A proline set within a helix lies at the heart of this site on uroporphyrinogen-III synthase from Agrococcus, with a strand, loops and other helices around it. The binder is a nanobody of 118 residues. All structures and binding effects described here are inferred by computation rather than observed.

Target sequence: MRVLIPRGGSWGDEVARLVAAAGFEPVVRPLVRTVPAEDQDALGRELARLADGGFDWLVVTSRSTVPVLPPVPGSVRVAAVGAATAAALRERGVPVDFVPARQSAAGLVAEWPVREGSAFWPRALDARPTVAEGLRRHGMRVTDVVAYRTVPVDAPALERGEPPIDAALVTSGSIARQVARLGLPAGARVIAIGEQTAEDCRALGLPVAGVAAQPSPAALVEALRASASEGA

Starting nanobody: QVQLVETGGGLVQAGGSLRLSCATSGFTFSDKYTGWYRQAPGKERELVASILSPIIINYADSVKGRFTISRDNAKNTISLEMNSLKPDDTAVYYCNIYDLSDGEPANWGQGTQVTVSS

A model of the two together, with the target as the first chain:
């Protein structure tokens, strides 16, 4: 069973190791890449405000935001969506004041610790409004700005040029769109990293065979393994 | 495959200047963030300056007005011009490149030592 892993780096290596340990063949093939925001003037203005201590909170929902940040003043409290993002911030010398127990945008909103003040959310172009709307419902004044974009990689069709894949691990809506564009081989299945990604896949006509219980490499591969056992 | 080579360090008196250079190979700068970092003995590595785009350039407060970061995309080089150096600037200086898609910096090189005597 050949399993498409649509992201590289240390994440891709870990997933590939777990896929191999489960008895499947990992195929690491990045389908998207992360690039700078188009509106550099808007981003620059808000980053300058952050650097001047112009917000009570900085909210970081992806590791991709971390390299965009200026040095963050000690007067600014920092929230990270999860442990991986918190670790990336700490490696940059940015202390982290809040990480939700439920490590997701929904958990960050549900567990948000204050009812007033300003919050800055530098985000993906495609980010859902969950964070901004949720923090505003808590009474926060939220400023958001696009800090990066996700773009498709020019790649050959998934049906051609290589032995066909039997499964694709889909970790985002942008990856789901790219899989749909490149053509999922007949009989191949999709394992989604979470319910929002599963909904995105279904809207694109992709055959979702499993959904990870948590947004982690281990849970993603467990869902893959479970779907293969059901088909036996 | 990414290679980072820092040069230009040395011993300099307080108030002096140095220009650090970072030669890179195996990629292009067009969609990557680049920066200079430093690590003093017993301290964590910290961001000194970064270039995200021609119009977004960041500096640590401790170096604003004294250091200037630049990059030359045609030559694949990143430079740090350091003026009005202070003993507190003594550190090993590293350049690095952040590929947003991986969410991780490149492997760190050996760096270049800067020592500022009083």
């Amino acid at each position: 069973m050949r399993v498409l892993i649509p992201r590289g780096g240390s994440w891709g290596d870990e997933v590939a190791r777990l896929v191999a340990a489960a008895g499947f063949e990992p195929v690491v093939r990045p389908l998207v890449r992360t690039v700078p925001a188009e509106d550099q003037d808007a981003l620059g203005r808000e980053l300058a405000r952050l650097a001047d201590g112009g917000f009570d909170w900085l909210v970081v929902t992806s590791r991709s935001t971390v390299p965009v940040l200026p040095p963050v003043p000690g007067s600014v409290r920092v929230a990270a969506v999860g442990a991986a993002t918190a670790a990336a911030l700490r490696e940059r010398g940015v202390p982290v004041d809040f990480v939700p127990a439920r490590q997701s945008a929904a958990g960050l909103v549900a567990e948000w610790p204050v009812r007033e003040g300003s919050a800055f959310w530098p985000r993906a172009l495609d980010a859902r409004p969950t964070v901004a709307e949720g923090l505003r419902r808590h009474g926060m004044r939220v400023t958001d700005v696009v800090a990066y974009r996700t773009v498709p990689v020019d790649a050959p069709a998934l049906e051609r040029g290589e032995p066909p894949i039997d499964a694709a691990l889909v970790t985002s809506g942008s990856i789901a769109r790219q899989v749909a564009r490149l053509g999922l081989p007949a009989g191949a299945r999709v394992i989604a990293i979470g319910e929002q990604t599963a909904e995105d896949c279904r809207a694109l006509g992709l055959p979702v065979a499993g959904v990870a219980a948590q947004p982690s490499p281990a849970a993603l591969v467990e869902a893959l393994r479970a779907s293969a056992s059901e088909g036996a | 495959q990414v290679q980072l080579v820092e040069t230009g360090g040395g011993l300099v008196q307080a108030g002096g200047s140095l220009r650090l250079s970072c030669a890179t190979s195996g990629f292009t700068f067009s969609d990557k963030y680049t920066g200079w970092y430093r690590q003093a003995p017993g301290k964590e590595r910290e961001l000194v300056a970064s270039i995200l785009s021609p119009i977004i350039i960041n500096y640590a407060d401790s170096v604003k007005g004294r250091f200037t970061i630049s990059r030359d995309n045609a030559k694949n080089t990143i430079s740090l011009e350091m003026n009005s150096l202070k003993p507190d600037d003594t550190a090993v200086y590293y350049c690095n490149i952040y590929d947003l898609s991986d969410g991780e910096p490149a492997n760190w090189g050996q760096g270049t030592q800067v020592t500022v005597s009083s």

Numbering runs sequentially along each chain, without an antibody scheme. That proline is target P67. Mutations are always in the nanobody, and each mutant is compared with the parent sequence, the best design up to that point.

## Mutant 1

Q: What do L52M and I55L do in CDR2?

A: Predicted affinity is lower. In the parent sequence, L52 rests against target V68, and I55 against target Q40 and D41. Both replacements stay hydrophobic, so shape may matter, but the mutant cannot be placed reliably enough to tell.

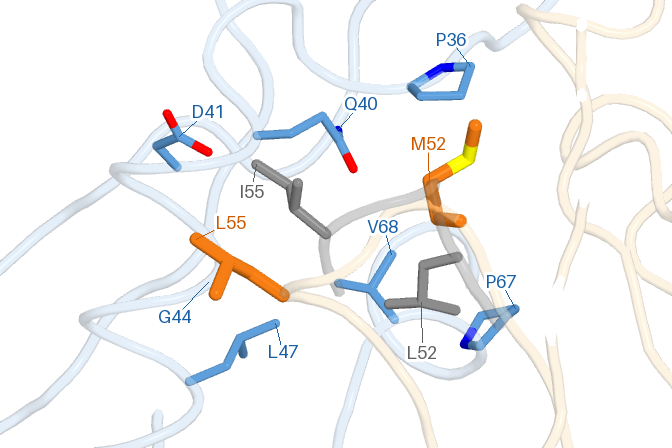
L52M and I55L near target Q40, D41 and V68, with old side chains gray, new ones orange and target residues blue. In every panel, a dashed line is a polar contact in that particular model; the discussion ignores those that don't recur across predictions.

## Mutant 2

Q: How does L52E fare with the CDR3 mutation L100Y?

A: The modelled interaction gets much weaker, and no dependable pose emerges. Binder L100 had nestled against target T34, V35, P36 and P67, its backbone hydrogen-bonding to target S64. Tyrosine may fit poorly there, while E52 would bring a charge beside nonpolar target V68.

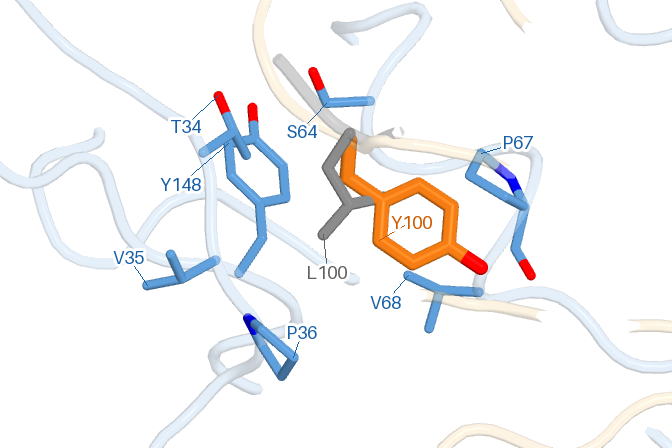
L100Y, overlaid on the parent's pose, near target T34, V35 and P36.

## Mutant 3

Q: What follows from I56L in CDR2 plus L100H?

A: A large predicted loss follows. Binder I56 had lain along target Q40, L43 and G44, and leucine branches differently. Histidine puts a polar ring where L100 made hydrophobic contacts. With the pose uncertain, either could be responsible.

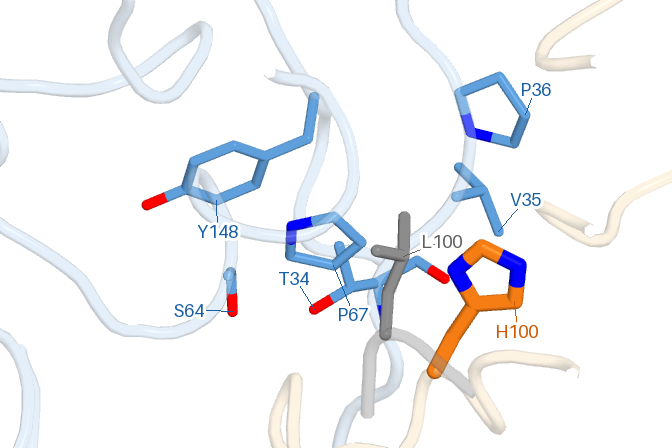
L100H near target T34, V35, P36 and P67.

## Mutant 4

Q: What is the effect of Y98W and A106L in CDR3?

A: Predicted affinity is higher, and this mutant becomes the parent sequence. Binder Y98 touched target P67 and hydrogen-bonded to the backbone of target R63. W98 gives up that bond but spreads across target V66, P67 and R92, suggesting that a broad ring suits this surface. Position 106 has no steady contact either way, though its contribution is not tested separately. Elsewhere, binder A60 meets target P71, and binder D31 loses its salt bridge to target R33.

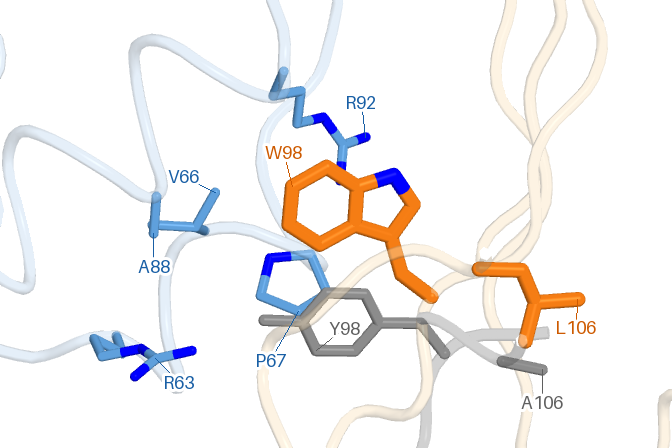
Y98W and A106L, shown with target R63, V66, P67 and R92.

## Mutant 5

Q: How do S50N and S53T in CDR2 compare with the parent sequence?

A: They come out far behind in the prediction. Binder S50 only grazed the target loop from L69 to P71, whereas N50 hydrogen-bonds to the backbone of target L69. T53 keeps the hydrogen bond to target Q40 and adds packing. Binder E104 and P105 lose packing against target R63 and E91, respectively, but the contacts do not readily explain so large a drop.

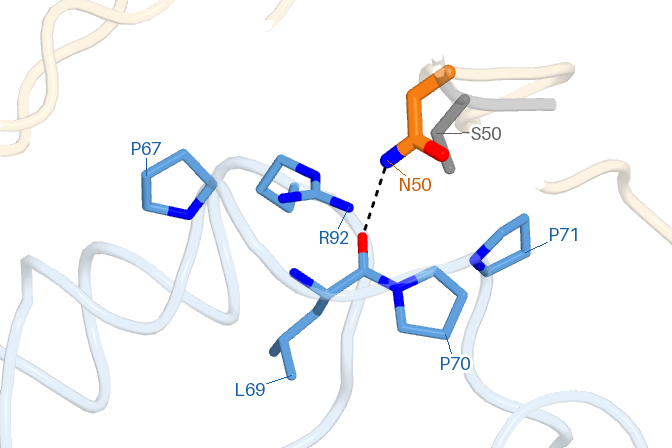
S50N beside target L69, P70 and P71.

## Mutant 6

Q: What happens with Y33L in CDR1, plus D99S and S101I in CDR3?

A: The combination is predicted to impair binding severely, and its pose is unresolved. Binder Y33 had covered target P67 and V68, which a smaller leucine may do less well. S101 had hydrogen-bonded to the backbone of target T34, a polar setting that may not suit isoleucine. D99 had no steady contact.

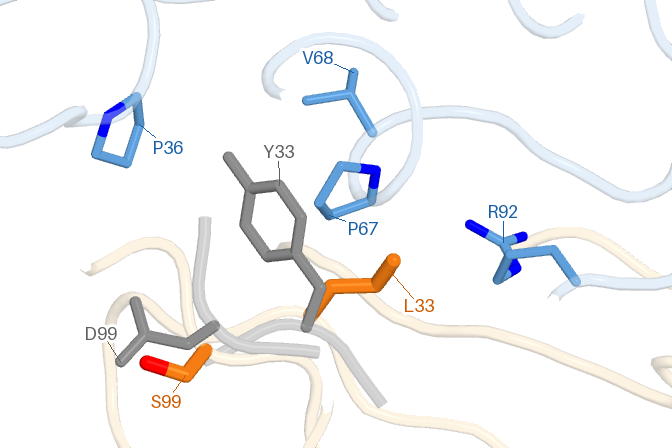
Y33L and D99S, shown with target P36, P67 and V68.

## Mutant 7

Q: Where does pairing L52E with E104H in CDR3 lead?

A: Predicted affinity is much lower, with no trustworthy pose. Binder E104 had formed a salt bridge with target R63 and a hydrogen bond with target S10. Histidine lacks the negative charge for that bridge, and E52 again replaces a hydrophobic contact with target V68.

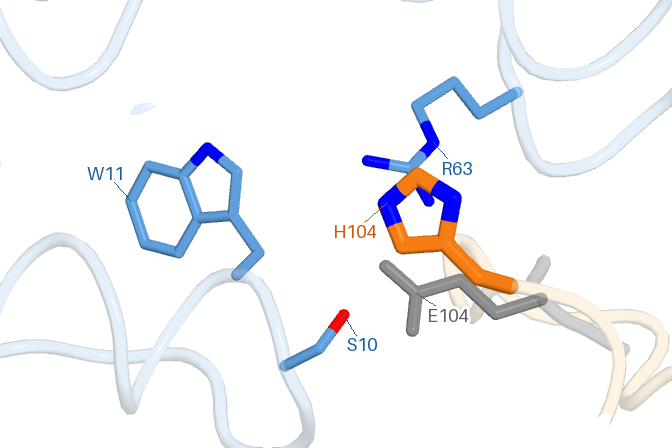
E104H, overlaid on the parent's pose, near target S10 and R63.

## Mutant 8

Q: What do W98Y and L100K do together?

A: The modelled interaction gets far weaker. Of the target V66, P67 and R92 surface that W98 covered, tyrosine retains only P67. K100 makes a backbone hydrogen bond to target T34 and still meets P36, but loses the leucine's packing on T34 and V35. Reduced nonpolar contact is a plausible cause. Binder K64 also loses a salt bridge to target D52.

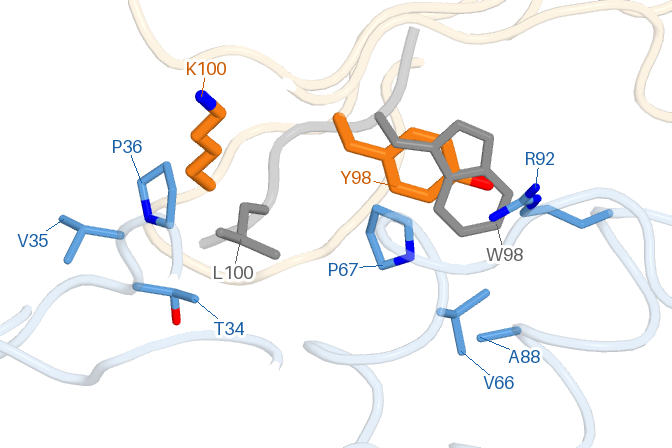
W98Y and L100K among target T34, V35, P36, V66, P67 and R92.

## Mutant 9

Q: How does the trio Y33S, L52R and G103I fare?

A: It comes out behind in the prediction. In CDR3, I103 settles against target R63 and P67, which glycine only brushed. However, S33 and R52 hardly reach the target, where Y33 had covered target P67 and V68, and L52 had met V68. Binder S53 and I56 also lose contacts with target Q40. These losses seem to outweigh the new packing.

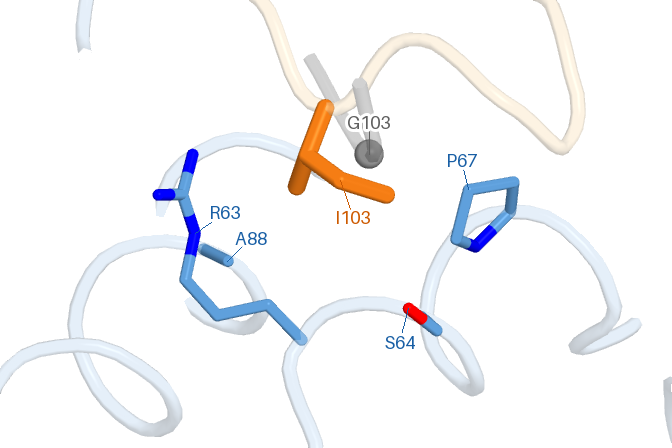
G103I near target R63 and P67.

## Mutant 10

Q: What is the result of L52D with I55G?

A: The result is a large predicted loss, without a settled pose. Aspartate puts a charge where L52 met target V68, and glycine removes the side chain that leaned on target Q40. Both plausibly erode the packing of CDR2.

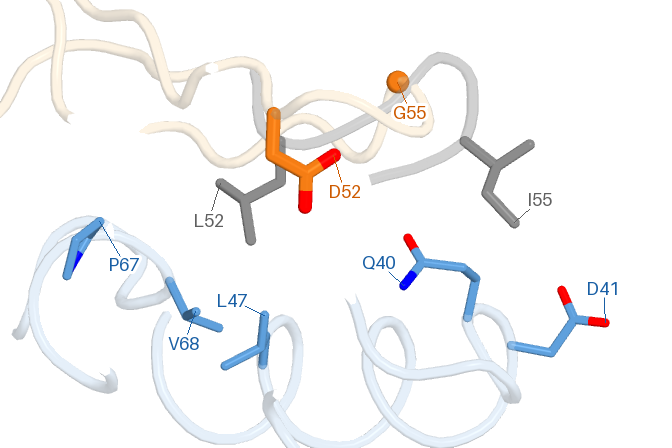
L52D and I55G, overlaid on the parent's pose, near target Q40 and V68.

## Mutant 11

Q: What happens when S50N is paired with D99Y?

A: Predicted affinity is far lower, and the placement is uncertain. Binder S50 made only glancing contact and D99 none that was steady, so the old contacts offer little explanation. These residues may help shape the nanobody's loops, or there may be little room for larger ones.

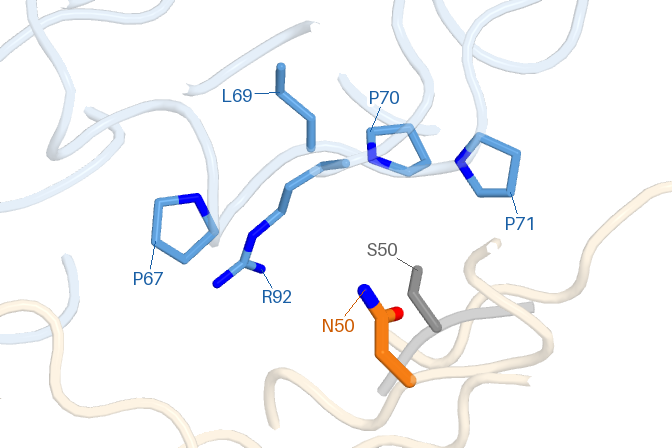
S50N near target L69, P70, P71 and R92.

## Mutant 12

Q: What do Y59R in CDR2 and S101L do?

A: They are predicted to impair binding greatly, leaving no reliable pose. Binder Y59 only skimmed target A51 and P71. Leucine, like isoleucine earlier, cannot replace the side-chain hydrogen bonding of S101, which had engaged the backbone of target T34. The arginine may also contribute.

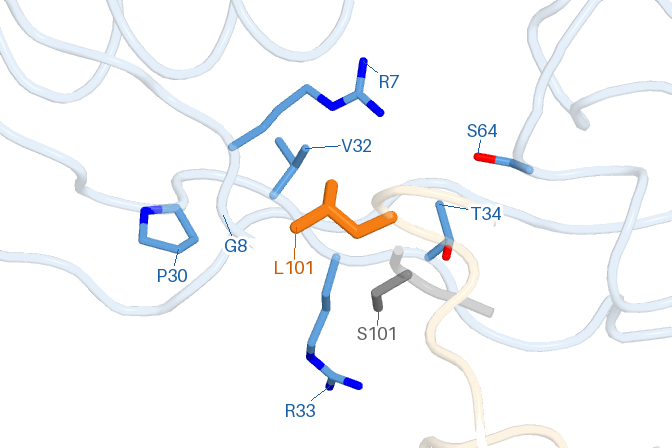
S101L near target R7, R33 and T34.

## Mutant 13

Q: How do I57A and N58F in CDR2 fare alongside S101E?

A: They bring a predicted gain, and this mutant becomes the parent sequence. Binder N58 touched target P70, while F58 extends over target L47, A48 and P70, a nonpolar patch suited to an aromatic ring. E101 keeps the hydrogen bond to the backbone of target T34 and adds one to its side chain. Position 57 has no steady contact before or after.

Binder L52 now lies against target L43 and L47, and binder Y37 hydrogen-bonds to target R92, while binder S53 and I55 let go of target Q40. No single mutation can be given the credit.

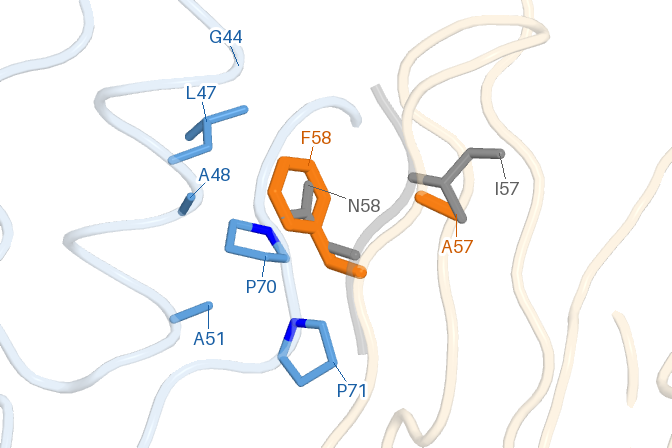
I57A and N58F, shown with target L47, A48 and P70.

## Mutant 14

Q: What follows from L52Q with E101K and D102E in CDR3?

A: The modelled interaction gets weaker. Q52 loses the leucine's contact with target L43 and L47, and K101 loses the hydrogen bonds to target T34. E102 touches target G9 in place of D102's backbone hydrogen bond to target R63. Binder L100 also loses its backbone bond to target S64, so both loops appear less well anchored.

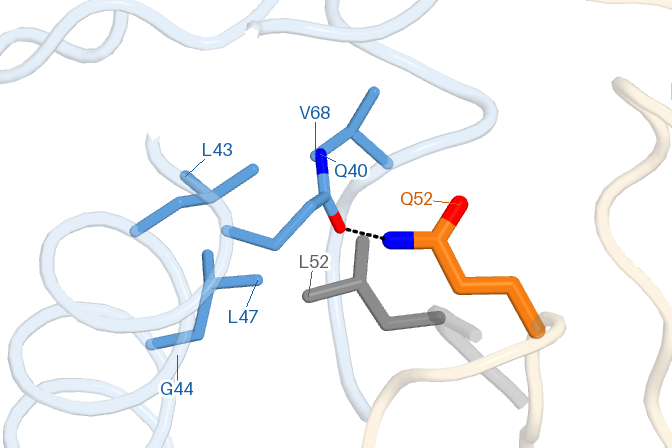
L52Q near target Q40, L43 and L47.

## Mutant 15

Q: What is the effect of L52P and D99I?

A: Predicted affinity is much lower. P52 touches target V68 instead of L43 and L47, and proline's rigid backbone may reshape CDR2. D99 had just brushed target P67, and I99 makes no steady contact. Binder E104 gains contacts with target S10, but binder W98 loses target E91 and binder E101 loses its bond to the side chain of target T34.

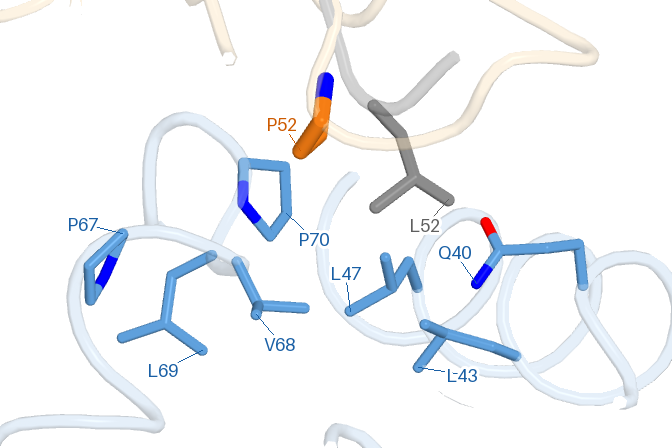
L52P near target L43, L47 and V68.

## Mutant 16

Q: How do L52E, I56F and Y59I compare with the parent sequence?

A: They come out far behind in the prediction, with no convincing pose. Binder I56 and Y59 were only lightly in touch with the target. The clearest concern is a charge replacing L52 against target L43 and L47, although that mutation is not isolated.

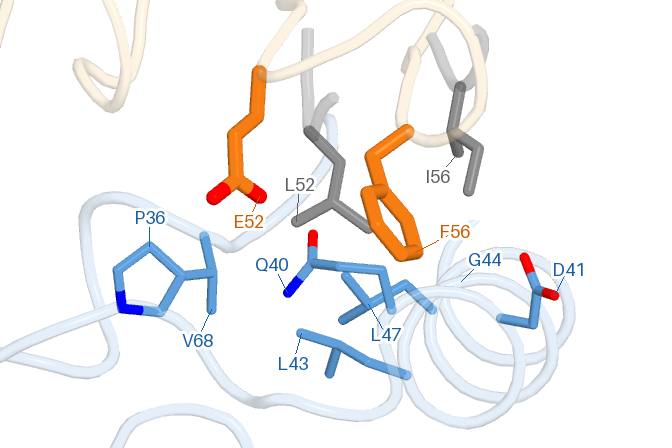
L52E and I56F, overlaid on the parent's pose, near target Q40, L43 and L47.

## What the target wants

The best design is mutant 13, carrying I57A, N58F, Y98W, S101E and A106L. Its predicted affinity is much higher than that of the starting nanobody, and its interface is modelled with confidence.

Final nanobody: QVQLVETGGGLVQAGGSLRLSCATSGFTFSDKYTGWYRQAPGKERELVASILSPIIAFYADSVKGRFTISRDNAKNTISLEMNSLKPDDTAVYYCNIWDLEDGEPLNWGQGTQVTVSS

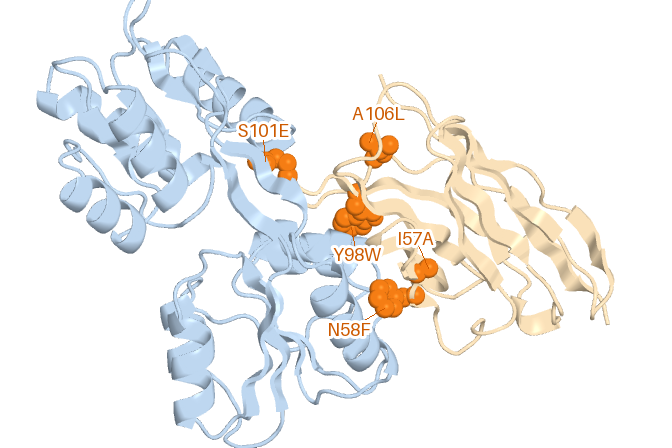
The final complex, with the target pale blue, the nanobody pale orange and side chains that differ from the start as orange spheres.

The predictions favor broad nonpolar contact. Binder W98 spans target V66, P67, E91 and R92, and binder Y33 covers target P67 and V68. Binder F58 lies over target L47, A48 and P70. Leucine appears to suit binder position 52, against target L43 and L47, and position 100, against target T34, V35, P36 and Y148.

Around this core, the predictions favor polar partners: binder E101 for target T34, and binder E104 for target S10. The framework contributes too, with binder Y37 hydrogen-bonding to target R92, binder W108 to target E91, and binder K64 forming a salt bridge with target D52.

They argue against replacing binder L52 or L100, especially with charged residues, and against shrinking the aromatics at 33 and 98. Hydrophobic residues or lysine at 101 also accompany predicted losses, as do changes to S50 and D99 despite their sparse contacts. Because every mutant combines mutations, these preferences are inferences from patterns rather than isolated effects.